Biochemist: This site on the DUF2845 domain-containing protein from Marinobacterium stanieri mixes positively charged arginines with a tryptophan and other oily side chains. How does an antibody Fv satisfy both kinds of chemistry?

The target is: MRLVTAVSTAILAAAVSLPATAASVRIDNKIISTGKPASELSSLGRRTYSEMGRVCKRPSNSSCSDSRSGWGRIYQFSKDGRSFTAHVYDGTIVYIKENR

The starting design is: VH: DVQLQESGPSLVKPSQTLSLTCSVTGDSISSTPWSWIRKFPGNRLEYMGYVFDDRYTVYNPSLKSRISITRDTSKNQYYLDLNSVTTEDTATYYCANYNLEYWGQGTLVTVSA VL: DIVLTQSPATLSVTPGNSVSLSCRASQSVFDELHWYQQKSHESPRLLIKFASQRESGIPSRFSGSGSGTDFTLSINSVETEDFGMYFCQQSLGNLNTFGGGTKLEIK

The two are predicted to dock like this:
């Protein structure tokens, strides 16, 4: 059972698997990253959009399954002609990018 | 035109379960969270928790061993069950939508022997 | 828990005068801070959302300011219908919390 053995090894490796990929943006010589408190979003300028919706519970740079999602905040910000999107779950930045 | 209305008993004996229903009209309960809040004598508000679809329920940690919030989307209703009540659970109980913009009228529940 | 502390507990004012109500958070809530009015025998009424956004139908004499930990509700030229309880509420954490309230009463 050649491929089944490799799948079993991959399942064990997945238990200690890849660390969560942090994402960040840089503005005004500051780096604002996923995993940080939502209060750091004040550095991104004025909030231009806010809605509640399904967001990842943990920091992520990609989509997550429904079982790993929760009810959180979806924001956009604007500063000096730049625009940013951030998601917040339970006070923590779980997604962040610059919109270009 | 979104309306919420609480219903249930006004008197519950200690150690029993307090059970309330919130009936919602003018909006569907299926796509957003729906909340329970209570106001104690002395005007202190306590957020009790919310229900959001079948997989997500968030409870106040002070209540988490005693509280259950459930829903029935076919009736457009959601429910509060609070177990093992004491006189300290005497309060006006409110249902409210996800951002606490729309509230029911409130129902006073007295816990007394 | 994010604790919200409102001050003063009671505020006496003559109609026509202006007042400010304070809400302080135990940790930053960003701008996820909202203000409610509750009169006797009524449900809470949302006044201000996201620190400074007046809800539709709320008179312009109500305004909100602040961010982070320090927030203020201002009422310009208080009217007799404004007397009652005022609560702040935060929505940044997974669990909403309320302040202890400020009673606005006639002097």

Structural biologist: The structures and binding effects here all come from computation, not measurement. HC and LC are the binder's heavy and light chains, each numbered sequentially. At the start, HC loops gather around target Trp71, while LC Asp31 and Glu32 form salt bridges with target Arg47 and Arg73, respectively.

Biochemist: The first trial changes HC serine 31 to alanine. What happens?

Structural biologist: Predicted affinity is essentially unchanged. Either side chain only grazes target Trp71, so the hydroxyl seems to add little. The starting design remains the running best.

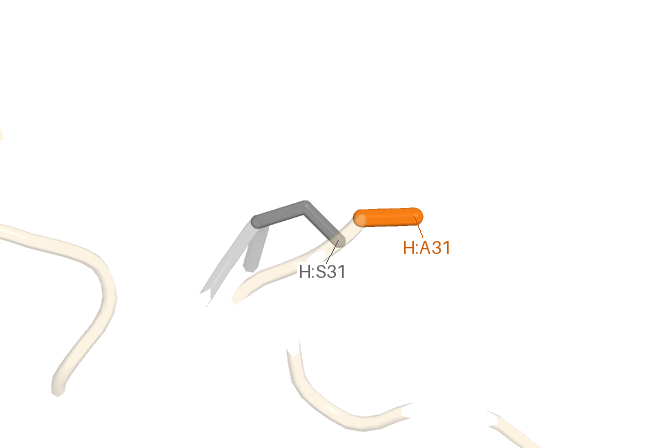
HC serine 31 to alanine, with the old side chain gray and the new orange; target residues, blue in close-ups, are too distant to appear. Dashes in these pictures mark polar contacts in a single prediction; the text goes by what most predictions agree on, which may be fewer bonds.

Biochemist: What about LC leucine 92 to proline, in CDR-L3?

Structural biologist: It is predicted to bind worse. The backbone hydrogen bond with target Gly91 survives, but the packing against that residue goes. Proline's compact ring probably cannot reproduce leucine's fit.

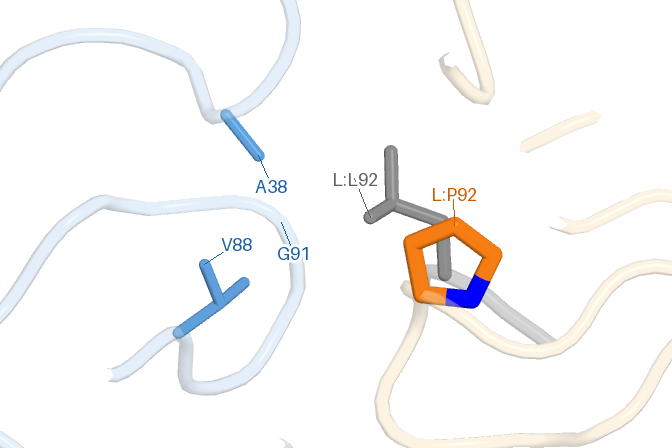
LC leucine 92 to proline, with target Ala38, Val88 and Gly91.

Biochemist: And LC phenylalanine 30 to alanine with LC aspartate 31 to alanine?

Structural biologist: Predicted affinity falls. CDR-L1 gives up the ring's contacts with target Leu41, Ser42 and Phe77, and the salt bridge to target Arg47. Either loss could matter, and new contacts elsewhere apparently don't compensate.

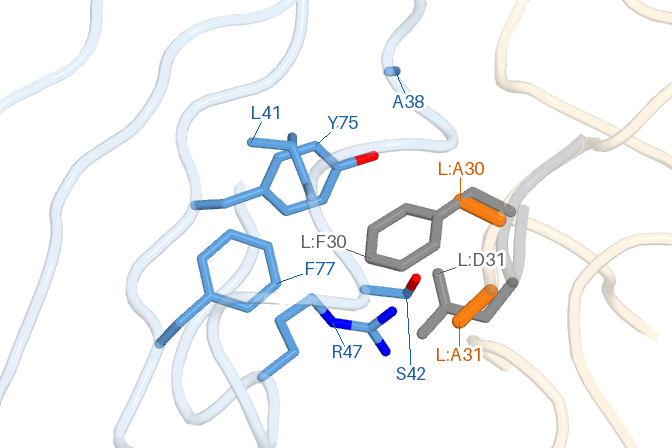
LC phenylalanine 30 and aspartate 31 to alanine, with target Leu41, Arg47 and Phe77.

Biochemist: How does HC tyrosine 56 to leucine fare with LC asparagine 96 to arginine?

Structural biologist: This design is predicted to bind more tightly and becomes the running best. In CDR-H2, the tyrosine lies against target Lys57 and Gly70, whereas leucine meets Arg54 and Trp71, whose ring is a natural hydrophobic partner. Neither residue at LC 96 touches the target consistently, but the mutations arrive together, so I can't credit just one.

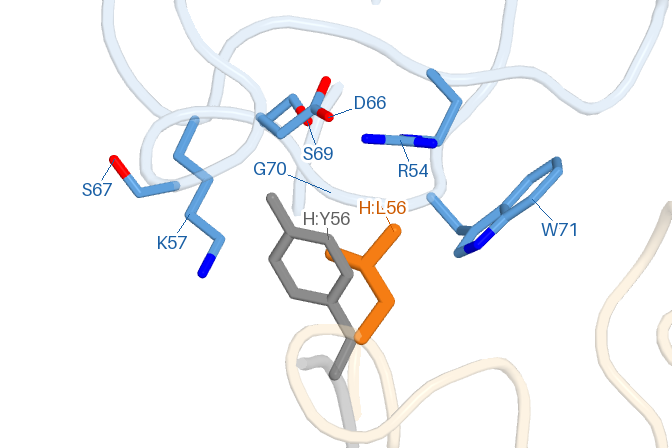
HC tyrosine 56 to leucine, with target Arg54, Lys57, Gly70 and Trp71.

Biochemist: On that background, what does HC asparagine 99 to glycine do?

Structural biologist: The modelled interface deteriorates. This CDR-H3 asparagine hydrogen-bonds to target Arg73, and glycine makes no lasting contact. The missing bond may account for the drop in this design.

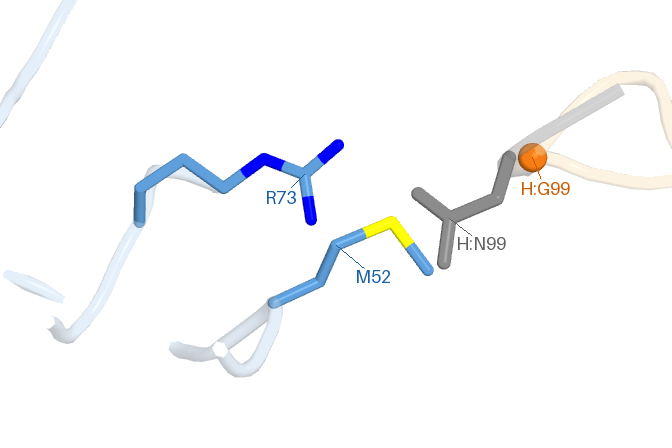
HC asparagine 99 to glycine, with target Met52 and Arg73.

Biochemist: What about HC tyrosine 50 to phenylalanine plus LC asparagine 94 to aspartate?

Structural biologist: Predicted affinity falls sharply, and the binder can't be placed reliably. In the running best, HC Tyr50 rests on target Trp71, and LC Asn94 hydrogen-bonds to target Tyr89 and Asp90. A new carboxylate might repel Asp90, though the lost tyrosine hydroxyl could also matter.

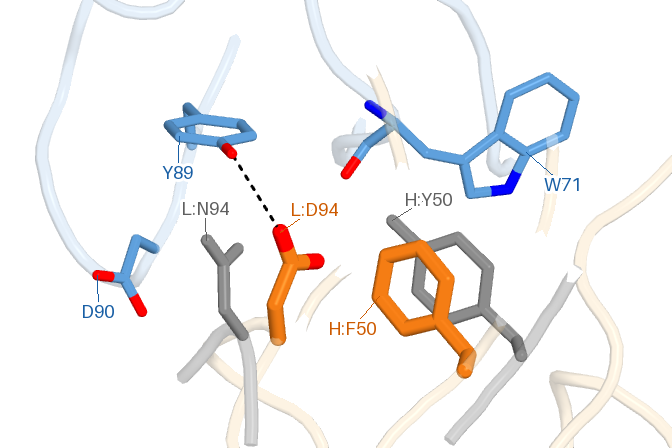
LC asparagine 94 to aspartate and HC tyrosine 50 to phenylalanine, with target Trp71, Tyr89 and Asp90.

Biochemist: And HC phenylalanine 52 to tyrosine with HC leucine 56 to valine?

Structural biologist: The pair is predicted to bind about as well, so the running best stands. Both positions keep touching target Trp71, although the shorter valine no longer reaches target Arg54.

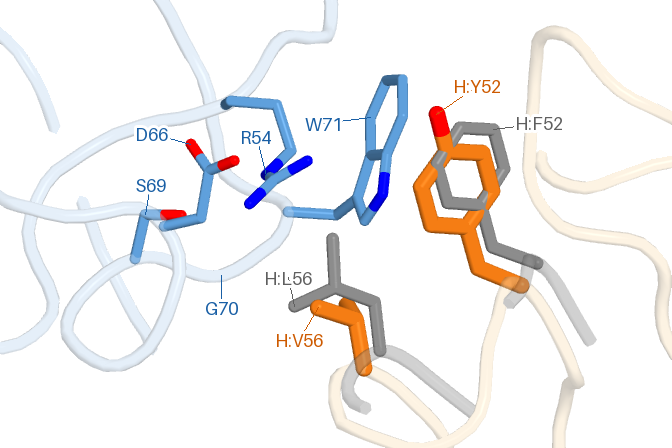
HC leucine 56 to valine and phenylalanine 52 to tyrosine, with target Arg54 and Trp71.

Biochemist: What comes of LC phenylalanine 50 to tyrosine and LC leucine 92 to alanine?

Structural biologist: That variant is predicted to bind far more weakly. Beforehand, LC Phe50 lies along target Arg47 and Arg73, and LC Leu92 against target Gly91. No trustworthy arrangement emerges afterward, so the cause is uncertain, though losing leucine's packing would echo the proline trial.

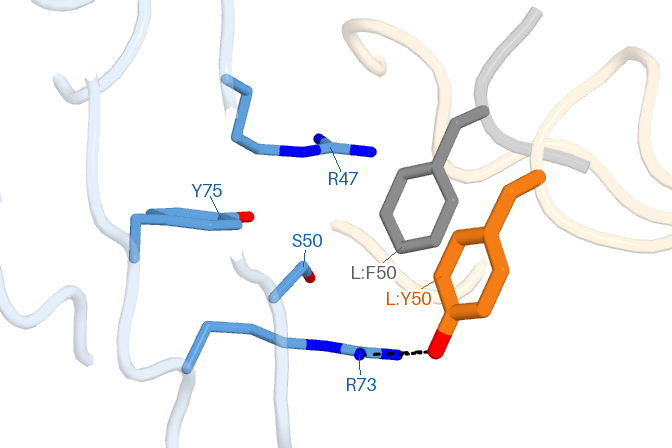
LC phenylalanine 50 to tyrosine, with target Arg47, Ser50 and Arg73.

Biochemist: How about HC phenylalanine 52 to tyrosine with LC phenylalanine 30 to aspartate?

Structural biologist: It is predicted to bind far worse, with no dependable placement. In the running best, HC Phe52 touches target Trp71, and LC Phe30 covers a patch including target Leu41, Tyr75 and Phe77. Burying a charge on that oily surface is probably costly.

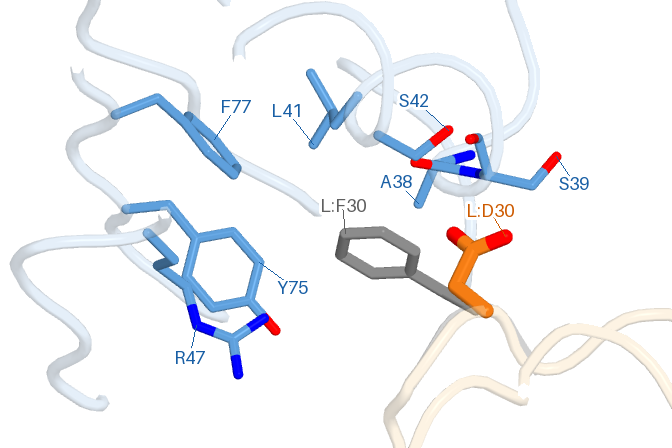
LC phenylalanine 30 to aspartate, overlaid on the earlier design's pose, with target Leu41, Tyr75 and Phe77.

Biochemist: And HC phenylalanine 52 to tyrosine with LC phenylalanine 30 to leucine?

Structural biologist: Predicted affinity rises, and both mutations join the running best. HC Tyr52 stays on target Trp71. LC Leu30 keeps target Ser39, Leu41 and Tyr75, and trades Ser42 and Phe77 for Ala38. Only LC 30 differs from the previous trial, so leucine suits this patch much better than aspartate, presumably because it is nonpolar. The gain over the earlier running best could involve either mutation.

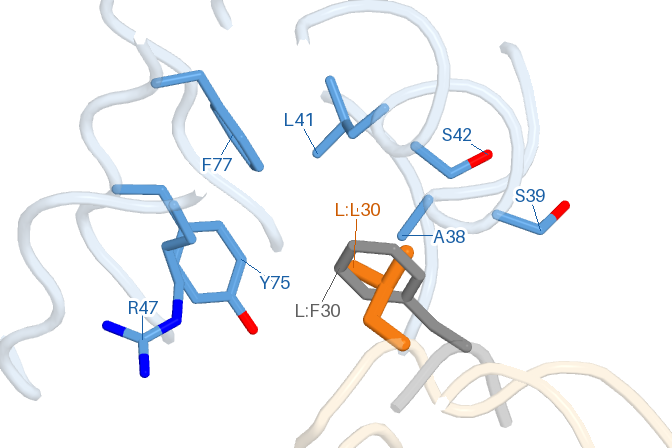
LC phenylalanine 30 to leucine, with target Ala38, Ser39, Leu41 and Tyr75.

Biochemist: What does LC glycine 93 to leucine do?

Structural biologist: The modelled interface improves, and the mutation is carried forward. Both residues merely brush target Asp90 and Gly91, so local contacts don't explain it. Elsewhere, HC Tyr98 gains contact with target Trp71 while LC Leu92 leaves target Ala38. Replacing flexible glycine might steady the loop.

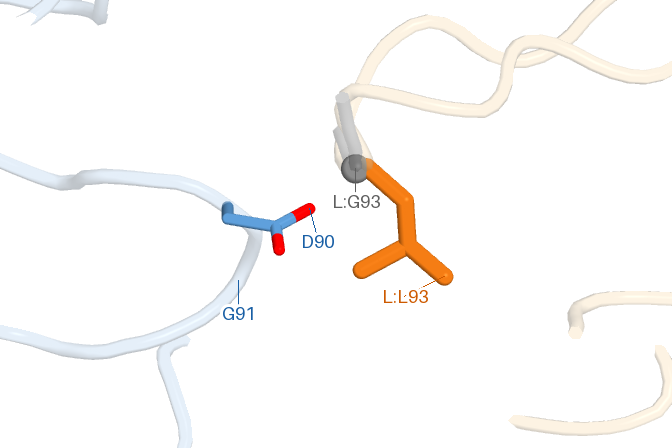
LC glycine 93 to leucine, with target Asp90 and Gly91.

Biochemist: What about HC leucine 56 to tyrosine with LC glutamate 32 to glutamine?

Structural biologist: Predicted affinity falls steeply. Neutral glutamine keeps the hydrogen bond to target Tyr75 but forfeits the salt bridge to Arg73. HC Tyr56 retains target Trp71, leaves Arg54 and reaches Asp66, Ser69 and Gly70. I suspect the lost charge pair, but this trial doesn't isolate it.

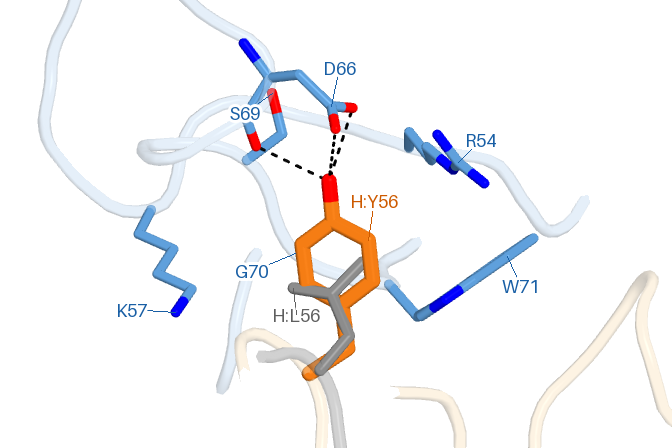
HC leucine 56 to tyrosine, with target Arg54, Asp66 and Trp71.

Biochemist: And LC leucine 92 to tyrosine with LC leucine 93 to tyrosine?

Structural biologist: The design is predicted to bind much worse. LC Tyr92 adds hydrogen bonds to the target backbone at Ala38, Ser39 and Gly91, and LC Tyr93 settles against target Asp90 and Gly91. However, CDR-L1 loses packing with target Leu41, Arg47 and Arg73. The bulky rings may make their contacts at that loop's expense.

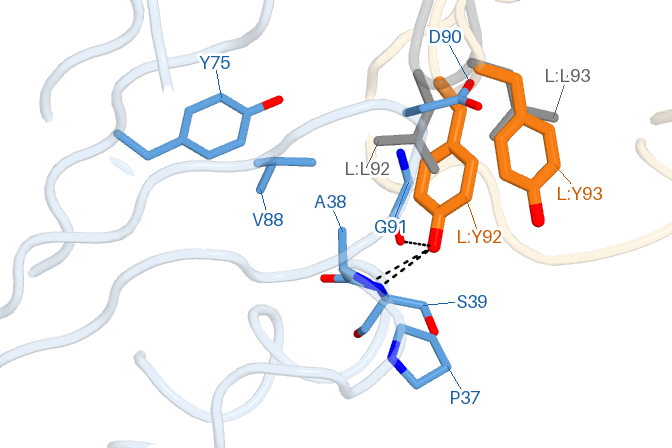
LC leucines 92 and 93 to tyrosine, with target Ala38, Ser39, Asp90 and Gly91.

Biochemist: What follows from LC leucine 30 to arginine plus LC phenylalanine 50 to asparagine?

Structural biologist: The modelled interface deteriorates severely. LC Arg30 loses target Leu41 and brings a positive charge near target Arg47. In CDR-L2, asparagine gives up the ring's contacts with target Ser50 and Arg73. Repulsion and lost packing may both contribute.

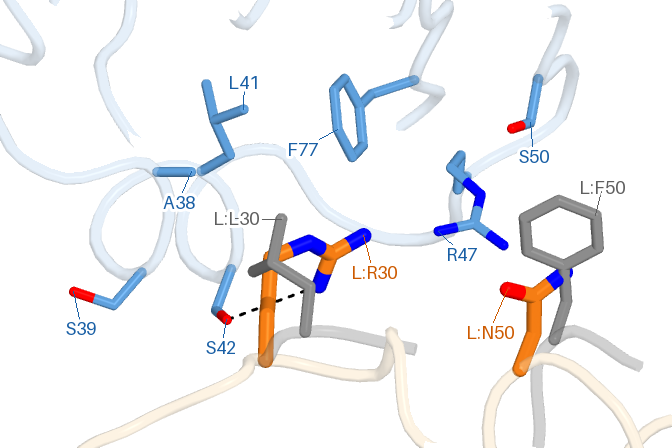
LC leucine 30 to arginine and phenylalanine 50 to asparagine, with target Leu41, Arg47 and Ser50.

Biochemist: How does HC tyrosine 98 to isoleucine fare?

Structural biologist: Predicted affinity holds roughly level, and tyrosine stays. Isoleucine keeps target Met52 but loses both the packing and the backbone hydrogen bond at target Trp71, suggesting those are dispensable here.

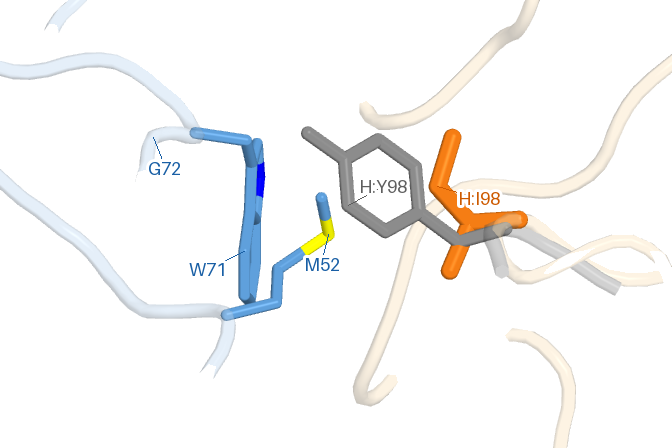
HC tyrosine 98 to isoleucine, with target Met52 and Trp71.

Biochemist: And HC tyrosine 52 to serine?

Structural biologist: It is predicted to bind similarly and isn't kept. A hydrogen bond to target Trp71 replaces the ring's packing there, perhaps an even exchange.

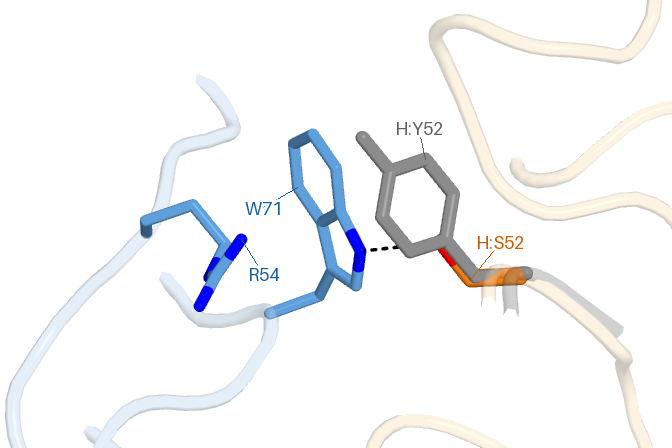
HC tyrosine 52 to serine, with target Arg54 and Trp71.

Biochemist: What does HC asparagine 99 to glycine do in the current running best?

Structural biologist: This time predicted affinity hardly moves, and asparagine is retained. The hydrogen bond to target Arg73 disappears again, so its value seems to depend on the surrounding design. The contacts don't show why.

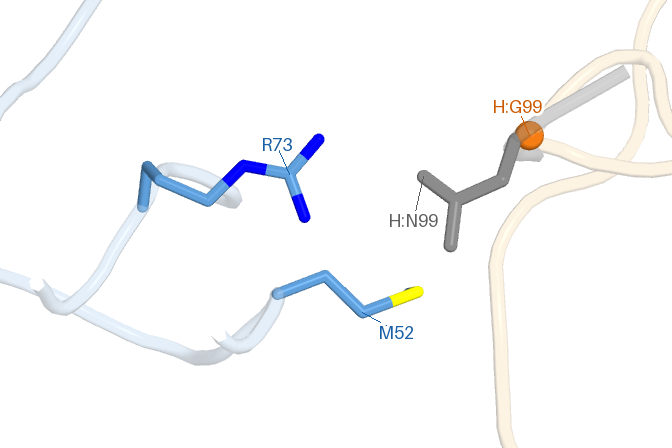
HC asparagine 99 to glycine, with target Met52 and Arg73.

Biochemist: What about HC tyrosine 50 to glycine with LC phenylalanine 50 to glutamate?

Structural biologist: The modelled interface is about as good, leaving the running best in place. LC Glu50 forms salt bridges with target Arg47 and Arg73 and a hydrogen bond to Ser50, replacing the ring's packing. Meanwhile, HC 50 loses its faint touch on target Trp71, and HC Leu56 and Tyr98 lose their packing there. Gains and losses may cancel.

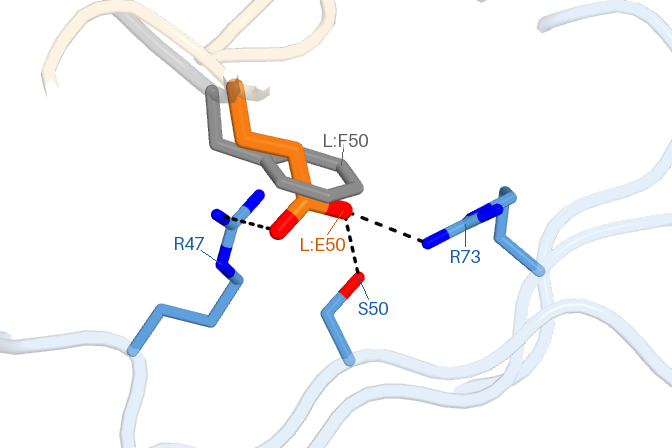
LC phenylalanine 50 to glutamate, with target Arg47, Ser50 and Arg73.

Biochemist: Which design is best overall?

Structural biologist: The one from the eleventh trial, with HC Tyr52 and Leu56 and LC Leu30, Leu93 and Arg96. It is predicted to bind far better than the start, and its interface is modelled with confidence.

Its sequence is: VH: DVQLQESGPSLVKPSQTLSLTCSVTGDSISSTPWSWIRKFPGNRLEYMGYVYDDRLTVYNPSLKSRISITRDTSKNQYYLDLNSVTTEDTATYYCANYNLEYWGQGTLVTVSA VL: DIVLTQSPATLSVTPGNSVSLSCRASQSVLDELHWYQQKSHESPRLLIKFASQRESGIPSRFSGSGSGTDFTLSINSVETEDFGMYFCQQSLLNLRTFGGGTKLEIK

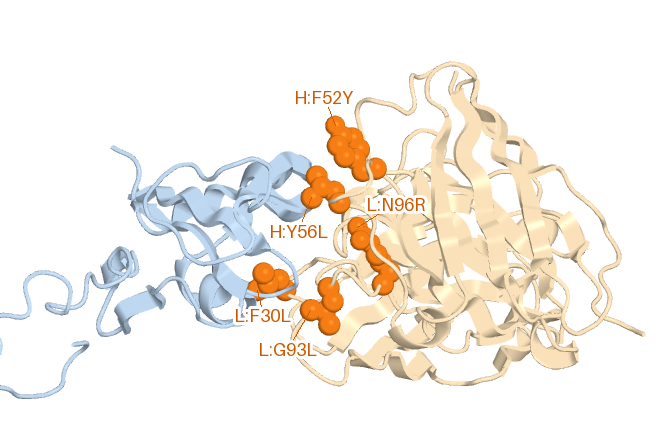
The final complex, with the target pale blue, the binder pale orange and side chains that differ from the start as orange spheres.

Biochemist: So what does this target want from a binder?

Structural biologist: The predictions favor nonpolar cover around target Trp71 and Met52, supplied by HC Pro33, Tyr52, Leu56 and Tyr98, with some freedom at the latter three. They favor acidic LC Asp31 and Glu32 facing target Arg47 and Arg73, where LC 50 can offer phenylalanine or perhaps glutamate. A hydrophobic LC Leu30 suits the target helix around Leu41, while LC Leu92 and a neutral, hydrogen-bonding LC Asn94 hold target Tyr89 to Gly91. Leucine is preferred to glycine at LC 93.

They argue against either charge at LC 30 and against replacing LC Leu92, and more tentatively against neutralizing LC Glu32 or placing an acid beside target Asp90. Most of those warnings rest on paired mutations. Added contacts alone don't ensure better predicted binding, especially when existing ones are lost.